# Nanobody variants against the hydroxyacylglutathione hydrolase GloC

Target, GloC from a Candidatus Acetothermia bacterium: MVFQVLETPGHTPGSVTFKSGGMLFTGDTLFAGSCGRTDFPGGDWRAMLASLKRLYELPGEFKVYPGHEWTTTLGDERRTNCFMRQALDEA

Starting nanobody: QVQLVESGGGSVQAGGSLRLSCAASGKLSNLYLVGWFRQAPGKEREGVAALLVEYDLPYYADSVKGRFTVSLDNAKNTVYLQMNSLKPEDTALYYCAAIPKGSFPSISEEGFDYWGQGTQVTVSA

Here is the predicted structure of the unmutated complex.
Amino acid sequence: MVFQVLETPGHTPGSVTFKSGGMLFTGDTLFAGSCGRTDFPGGDWRAMLASLKRLYELPGEFKVYPGHEWTTTLGDERRTNCFMRQALDEA
Amino acid sequence: QVQLVESGGGSVQAGGSLRLSCAASGKLSNLYLVGWFRQAPGKEREGVAALLVEYDLPYYADSVKGRFTVSLDNAKNTVYLQMNSLKPEDTALYYCAAIPKGSFPSISEEGFDYWGQGTQVTVSA
């Protein structure tokens, strides 16, 4: 299995998302209905918004495996995730 | 403040079904996310399913996809978890939890503001 590494900082400066085929492993960047916190040391809200926009703009559909809890799809999150929508407006 | 009361737990043989209910004391439309969590003996509590209330959009853990369905009834201010094809590993105390609108929606159990007292589900081999 081959993974592409996408830099998706925001929760930490070194946060990444792994992409393989139709799957995204989003760690603490994108969650079902949410995103990672940026108020810990090293967190950066502007970087989070840019990272969420980068994920939004990926072509195609992906199953999303966050670091915590429930899985989702990128299509669902594009339509319903308030932080991804904010990223489009502000990033 | 919102009170959550779970019901519908019980004992069932493997392959059986149960429907859990989570009755809220206020309007569901005031909630951002309603989650179902479970805790088996000796294990940490884990998220099973959730509902993004505004969009009626369900989320599931992979271990329950295709077997569990979350839904709501706004008139009764109740969220349901329909559990089909139950397995012994589904045995746990099941909790309903909620994040109100306006709160930062952390999806870990620490981010849920309101919790029910739990309802036991026991699945025999």

The site centred on target W70, a loop residue surrounded by binder F37, A50, Y59, I107 and F112. CDR2 reached the helical target residues D76 and T80, while CDR3 lay against target S34, R37 and F83. Numbering is sequential along each chain and follows no antibody scheme, and all mutations are in the binder. Every structure and binding effect here was computed, not measured.

## 1. Y55D+Y59V+F104L

Binder Y55 contacted target T80 and R85, and F104 lay against target R37 and F83. Y59 nestled among target A32, G33, W70 and T72, hydrogen-bonding to G33 and E77. Relative to the start, predicted binding deteriorated sharply. No reliable pose emerged, possibly because three aromatic rings went at once.

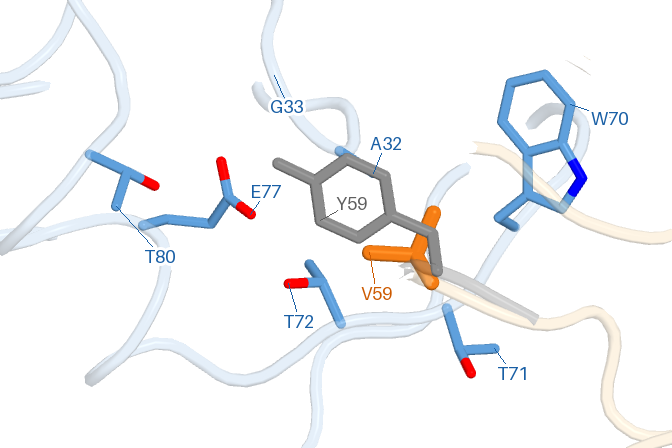
Y59V on the earlier pose near target W70 and E77, with the old side chain gray, the new one orange and target residues blue. In every panel, a dashed line is a polar contact in that particular model; the discussion ignores those that don't recur across predictions.

## 2. A50G+L52T+L57F

Binder A50 touched target W70, L52 grazed target T80, and L57 rested on target D76 and T80. The predicted effect was to weaken binding greatly. Placement became uncertain, and glycine may have left target W70 less well covered.

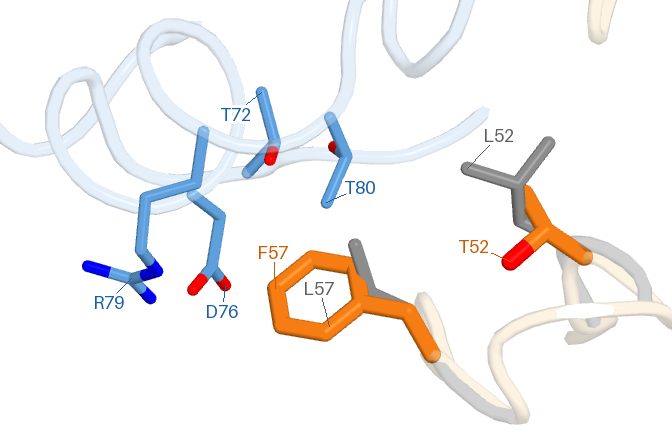
L57F and L52T on the earlier pose, near target D76 and T80.

## 3. Y55L+F104Y+S106L

Binder Y55 and F104 leaned on target T80 and F83 respectively, while S106 only brushed target S34. Relative to the start, the modelled association weakened greatly. No dependable structure showed why, although leucine could not have kept the hydrogen bond to target R85.

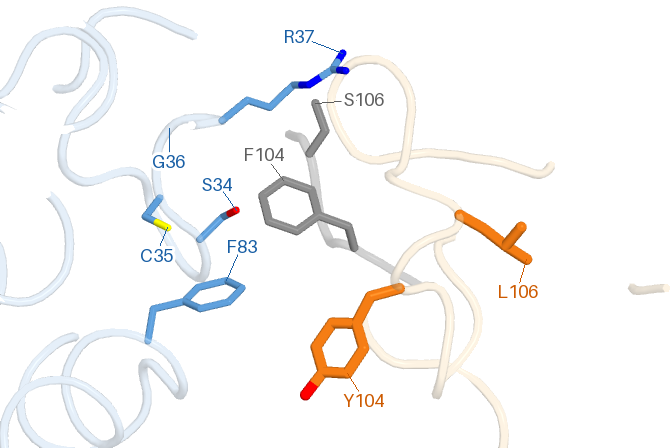
F104Y and S106L on the earlier pose, near target S34, R37 and F83.

## 4. Y32S+Y59M+S106R

Both binder tyrosines hydrogen-bonded to the backbone of target G33, and S106 sat by target S34. For this variant, predicted binding fell far below the start. The complex was unresolved, perhaps because both tyrosine links to that loop were removed.

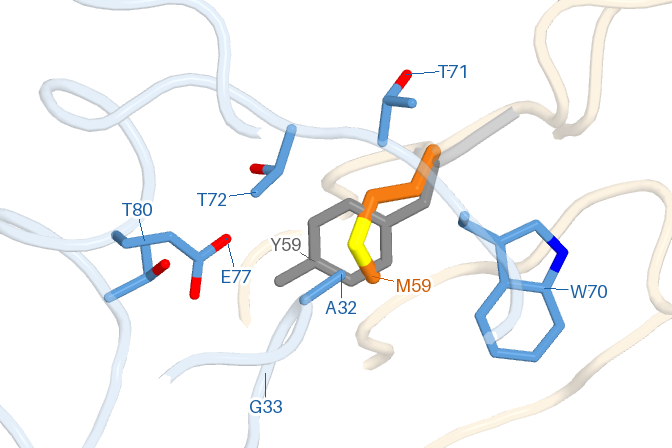
Y59M on the earlier pose, near target G33, W70 and E77.

## 5. A50L+F104Q

Binder A50 adjoined target W70, and F104 covered target R37 and F83. These mutations were predicted to weaken binding severely. No convincing pose remained, and leucine may have crowded the tryptophan.

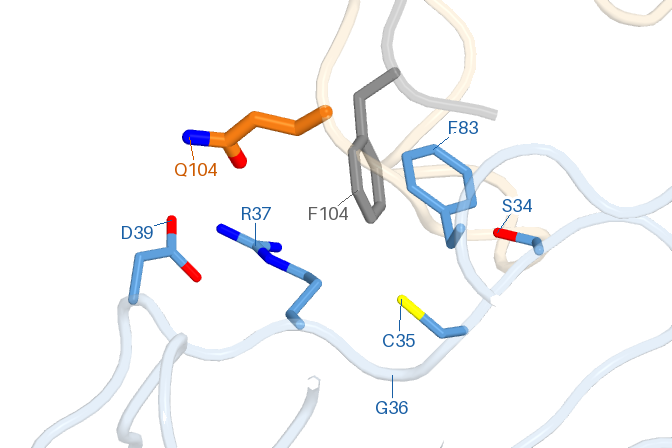
F104Q near target R37 and F83.

## 6. A50V+L57S

Binder A50 met target W70, and L57 met target D76 and T80. Against the start, the computed association was much weaker. Its geometry was uncertain, but serine plausibly offered the helix too little nonpolar surface.

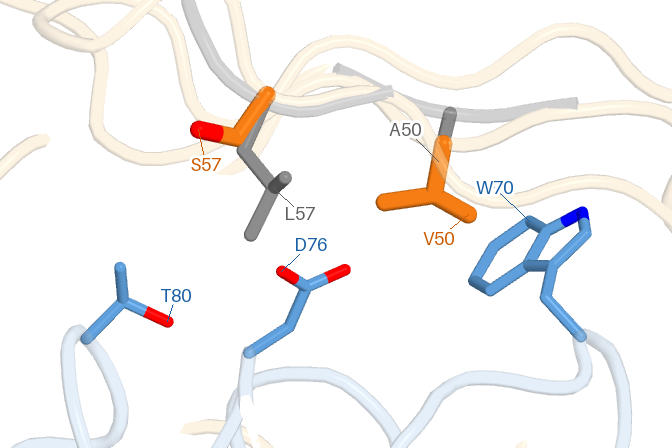
L57S and A50V on the earlier pose, near target W70, D76 and T80.

## 7. Y59L+F104Y

Binder Y59 bridged target G33 and W70, while F104 touched target R37 and F83. With this pair, predicted binding deteriorated steeply from the start. No trustworthy pose was found, and leucine may have been a poor substitute for a flat, hydrogen-bonding ring.

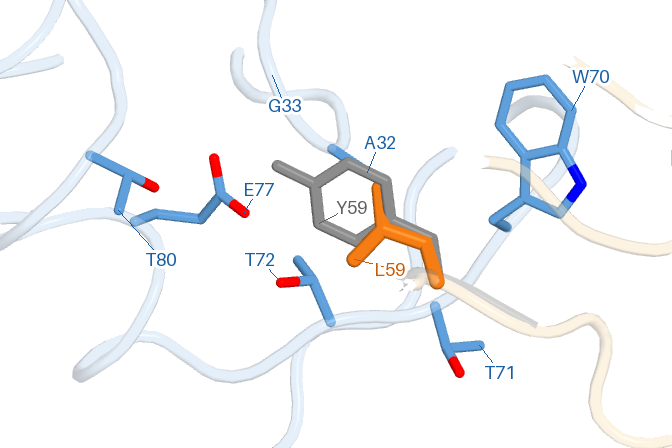
Y59L on the earlier pose, near target A32, G33 and W70.

## 8. L52H+S108G+E109R

All three binder residues made only glancing contact, L52 with target T80 and the others with target E69. The predicted effect was to strengthen binding, and this became the best design so far.

The pose shifted. H52 packed against target T80 and hydrogen-bonded to its backbone. R109 lay on target F83 and made backbone hydrogen bonds to target S34 and C35, with G108 skimming the same loop. Y59 lost its hold on target G33. Removing a negative charge near target E69 and adding glycine's flexibility may have let CDR3 resettle, but no mutation was tested alone.

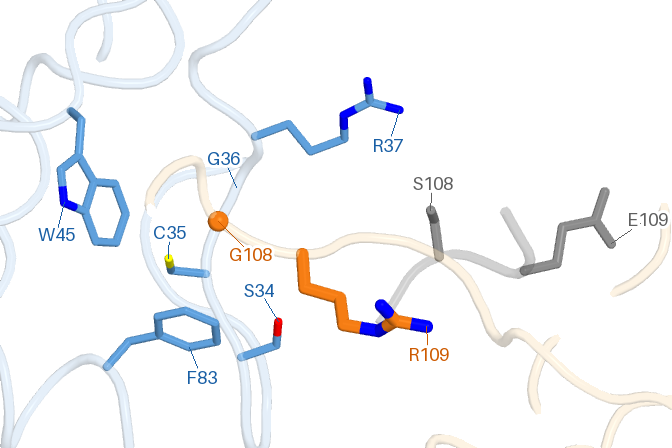
E109R and S108G near target S34, C35 and F83, with the old binder laid onto the new pose.

## 9. A50V+Y55F

Binder A50 sat against target W70, and Y55 against target T80. Relative to the best design so far, the modelled association weakened. Both replacements kept those contacts, while binder E110 lost a hydrogen bond to the backbone of target R37. The local contacts did not explain the decline.

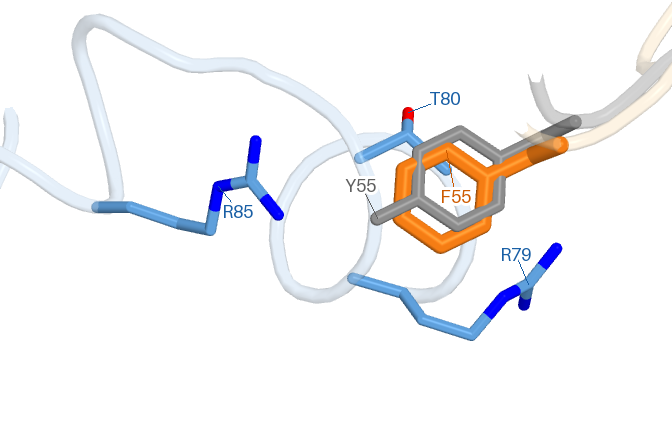
Y55F near target R79, T80 and R85.

## 10. Y59V+I107L

Binder Y59 packed against target A32, W70 and T72, while I107 touched target D39 and bonded through its backbone to target T38. Here predicted binding deteriorated sharply. No pose was credible, possibly because valine was too short to span the two target loops.

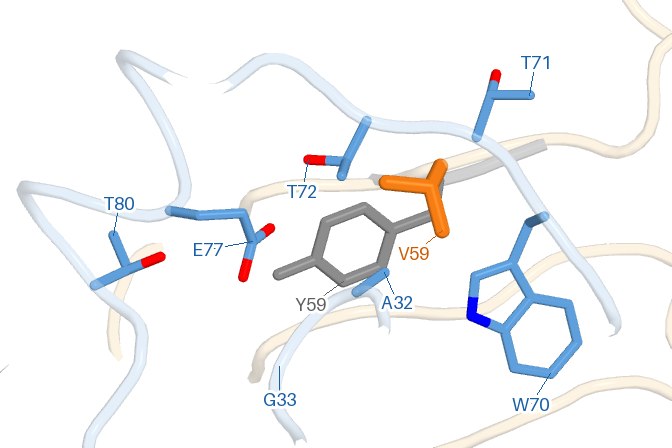
Y59V on the earlier pose, near target A32, W70 and T72.

## 11. A50V+F104D

Binder A50 touched target W70, and F104 now rested on target C82 and F83. The computed effect was much weaker binding. Placement was unreliable, and a carboxylate beside that nonpolar patch may have been costly to desolvate.

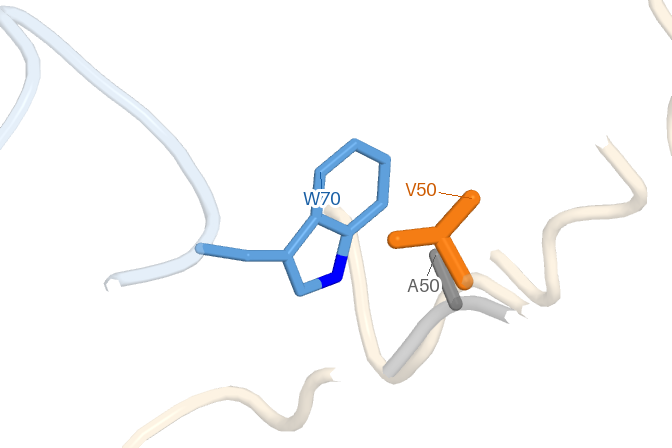
A50V beside target W70.

## 12. F104K+I107P

Binder F104 contacted target C82 and F83, and I107 contacted target T38 and D39. Relative to the best design so far, the predicted association strengthened, and both mutations were carried forward.

K104 hydrogen-bonded to target Q86, P107 packed against target C35 and F83, and P105 met target C82. Binder R109 now lay against target F31 and H68 and formed a salt bridge with target E69. Proline may have stiffened CDR3 and taken over the nonpolar packing, leaving position 104 free to be polar.

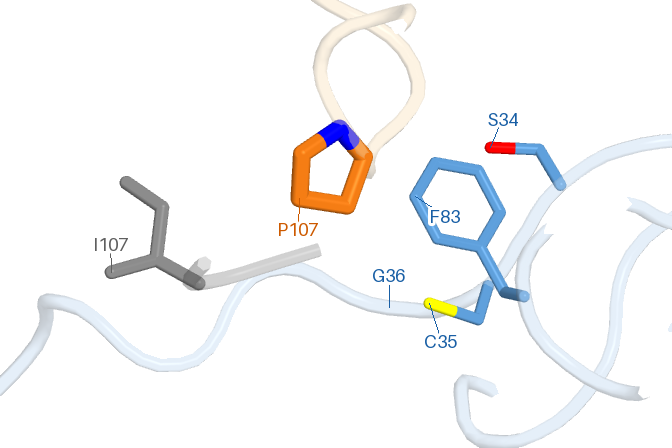
I107P near target C35 and F83, with the old binder laid onto the new pose.

## 13. Y59L+R109D

Binder Y59 touched target A32, W70 and T72, while R109 hydrogen-bonded to target H68 and paired with target E69. For this variant, predicted binding dropped steeply. L59 no longer reached target T72, and D109 only grazed target E69. Replacing a salt bridge with like charges probably contributed.

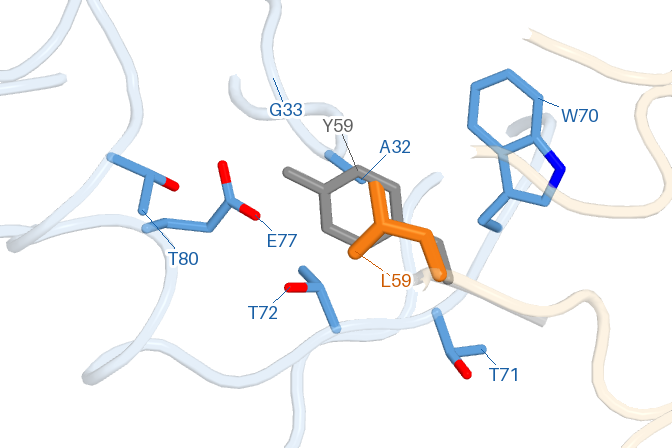
Y59L near target A32, W70 and T72.

## 14. G35F+L57R

Binder G35 was just within reach of target W70, and L57 lay on target D76 and T80. The mutations were predicted to weaken binding greatly. No clear pose emerged, and a phenyl ring may not have fitted where glycine had been.

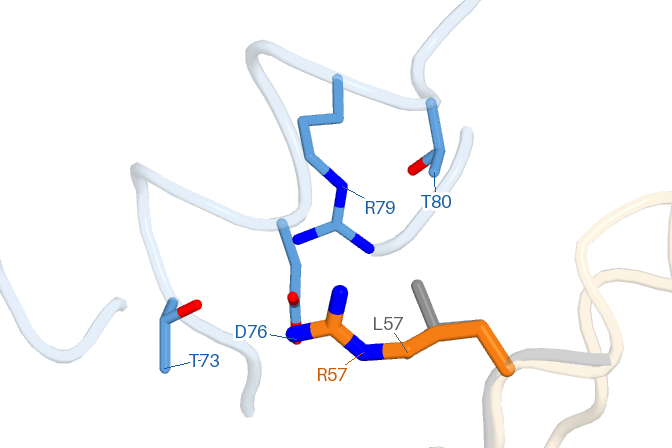
L57R on the earlier pose, near target D76, R79 and T80.

## 15. Y32R+Y59M

Binder Y32 packed against target G33 and C82, hydrogen-bonding to both backbones, and Y59 touched target A32, W70 and T72. Against the best design so far, the modelled association was far weaker. R32 kept only the bond to target G33, M59 lost target T72, and binder Y60 lost its backbone pairing with target T71. Flexible chains may have braced these loops less well than rings.

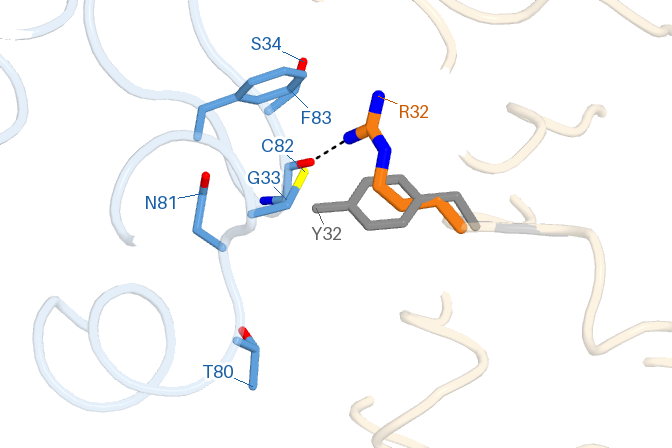
Y32R near target G33, C82 and F83.

## 16. Y59S+F112L

Both binder rings pressed against target W70. With this pair, predicted binding deteriorated severely. The nanobody had no well-defined placement, plausibly because the tryptophan lost much of its aromatic enclosure.

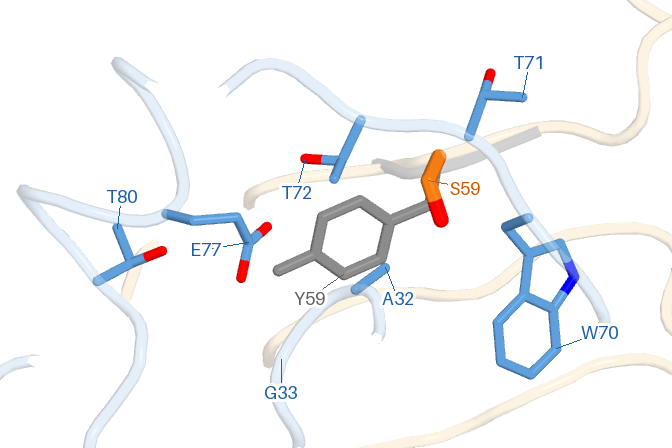
Y59S on the earlier pose, near target A32, W70 and T72.

## 17. G35D+Y55L+L57F

Binder G35 brushed target W70, Y55 contacted target T80 and R85, and L57 met target D76 and T80. The computed effect was a large loss of binding. No reliable structure resulted, though a charge near the tryptophan or altered helix packing could have been responsible.

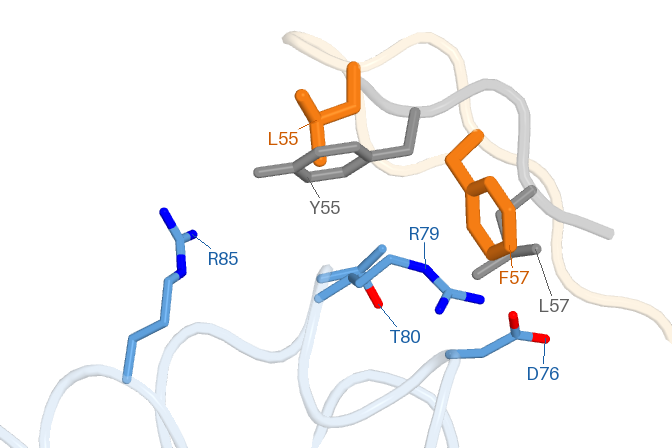
L57F and Y55L near target D76, T80 and R85.

## 18. G111S+D113Q

Neither CDR3 residue touched the target consistently. Relative to the best design so far, the predicted association strengthened, and both mutations were kept.

The new residues made no lasting contact either. Binder Y32 and G108 lost hydrogen bonds to target C82 and S34 respectively, and H52 lost its packing on target T80. The contacts therefore did not explain the gain, which may have come from the loop's conformation or charge.

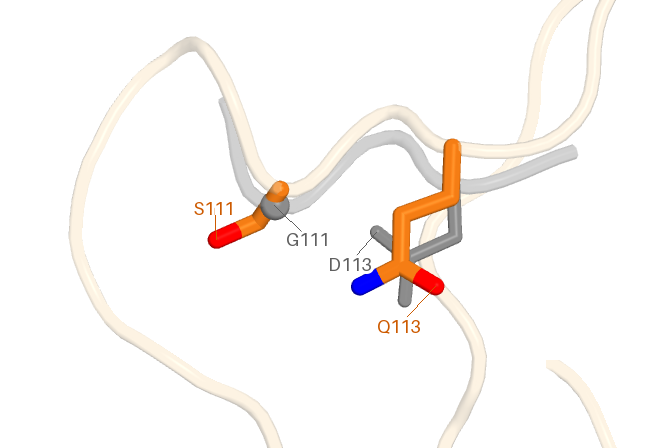
G111S and D113Q, with no target residue close enough to draw.

## 19. Y59F+P107V

Binder Y59 lay among target A32, W70 and T72, and P107 against target C35 and F83. For this variant, predicted binding deteriorated sharply. F59 kept the same packing partners, but V107 only grazed target R37, and binder G108 lost its backbone pairing with target C35. This suggested that proline had held CDR3 in shape, although the missing tyrosine hydroxyl could also have mattered.

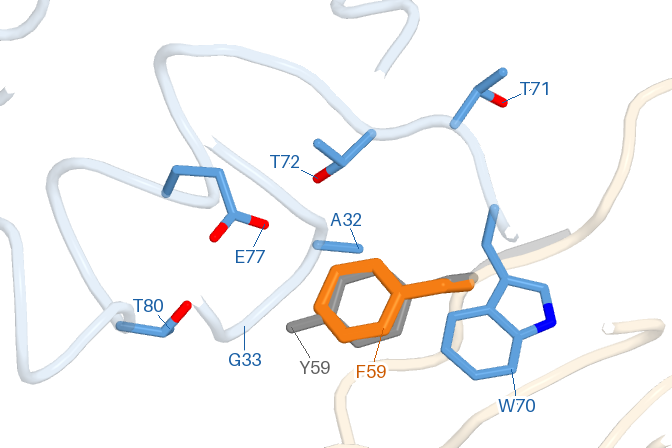
Y59F near target A32, W70, T72 and E77.

## The final design

Variant 18 was the best overall, with far better predicted binding than the start. It carried L52H+F104K+I107P+S108G+E109R+G111S+D113Q.

Final sequence: QVQLVESGGGSVQAGGSLRLSCAASGKLSNLYLVGWFRQAPGKEREGVAALHVEYDLPYYADSVKGRFTVSLDNAKNTVYLQMNSLKPEDTALYYCAAIPKGSKPSPGRESFQYWGQGTQVTVSA

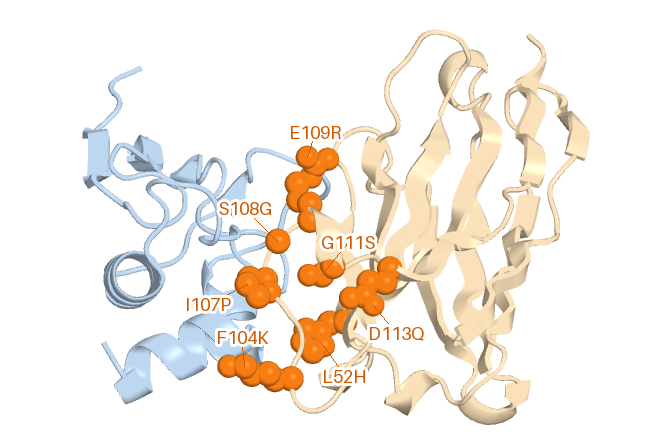
The whole final complex, with the target pale blue, the binder pale orange and side chains that differ from the start as orange spheres.

## What this target wants from a binder

The predictions favored enclosing target W70 with aromatic side chains at binder positions 37, 59 and 112, alongside a small A50. Nearby, binder Y60 paired its backbone with target T71, and binder D62 formed a salt bridge with target K63. At target T80, they favored packing from binder Y55 and L57 and a hydrogen bond from H52.

Most accepted mutations lay in CDR3. Its favored form placed P107 against target C35 and F83, paired the G108 backbone with target C35, and matched charges through R109 with target E69 and E110 with target R37. Position 104 did not need a ring once proline occupied 107.

The predictions disfavored every variant that replaced binder Y32, A50, Y55, L57 or Y59, enlarged G35, or exchanged P107 for valine or R109 for aspartate. Because these mutations always came in combination, their individual costs remained unknown. Overall, the predictions favored preserving the aromatic core and avoiding both extra bulk beside target W70 and negative charge beside target E69.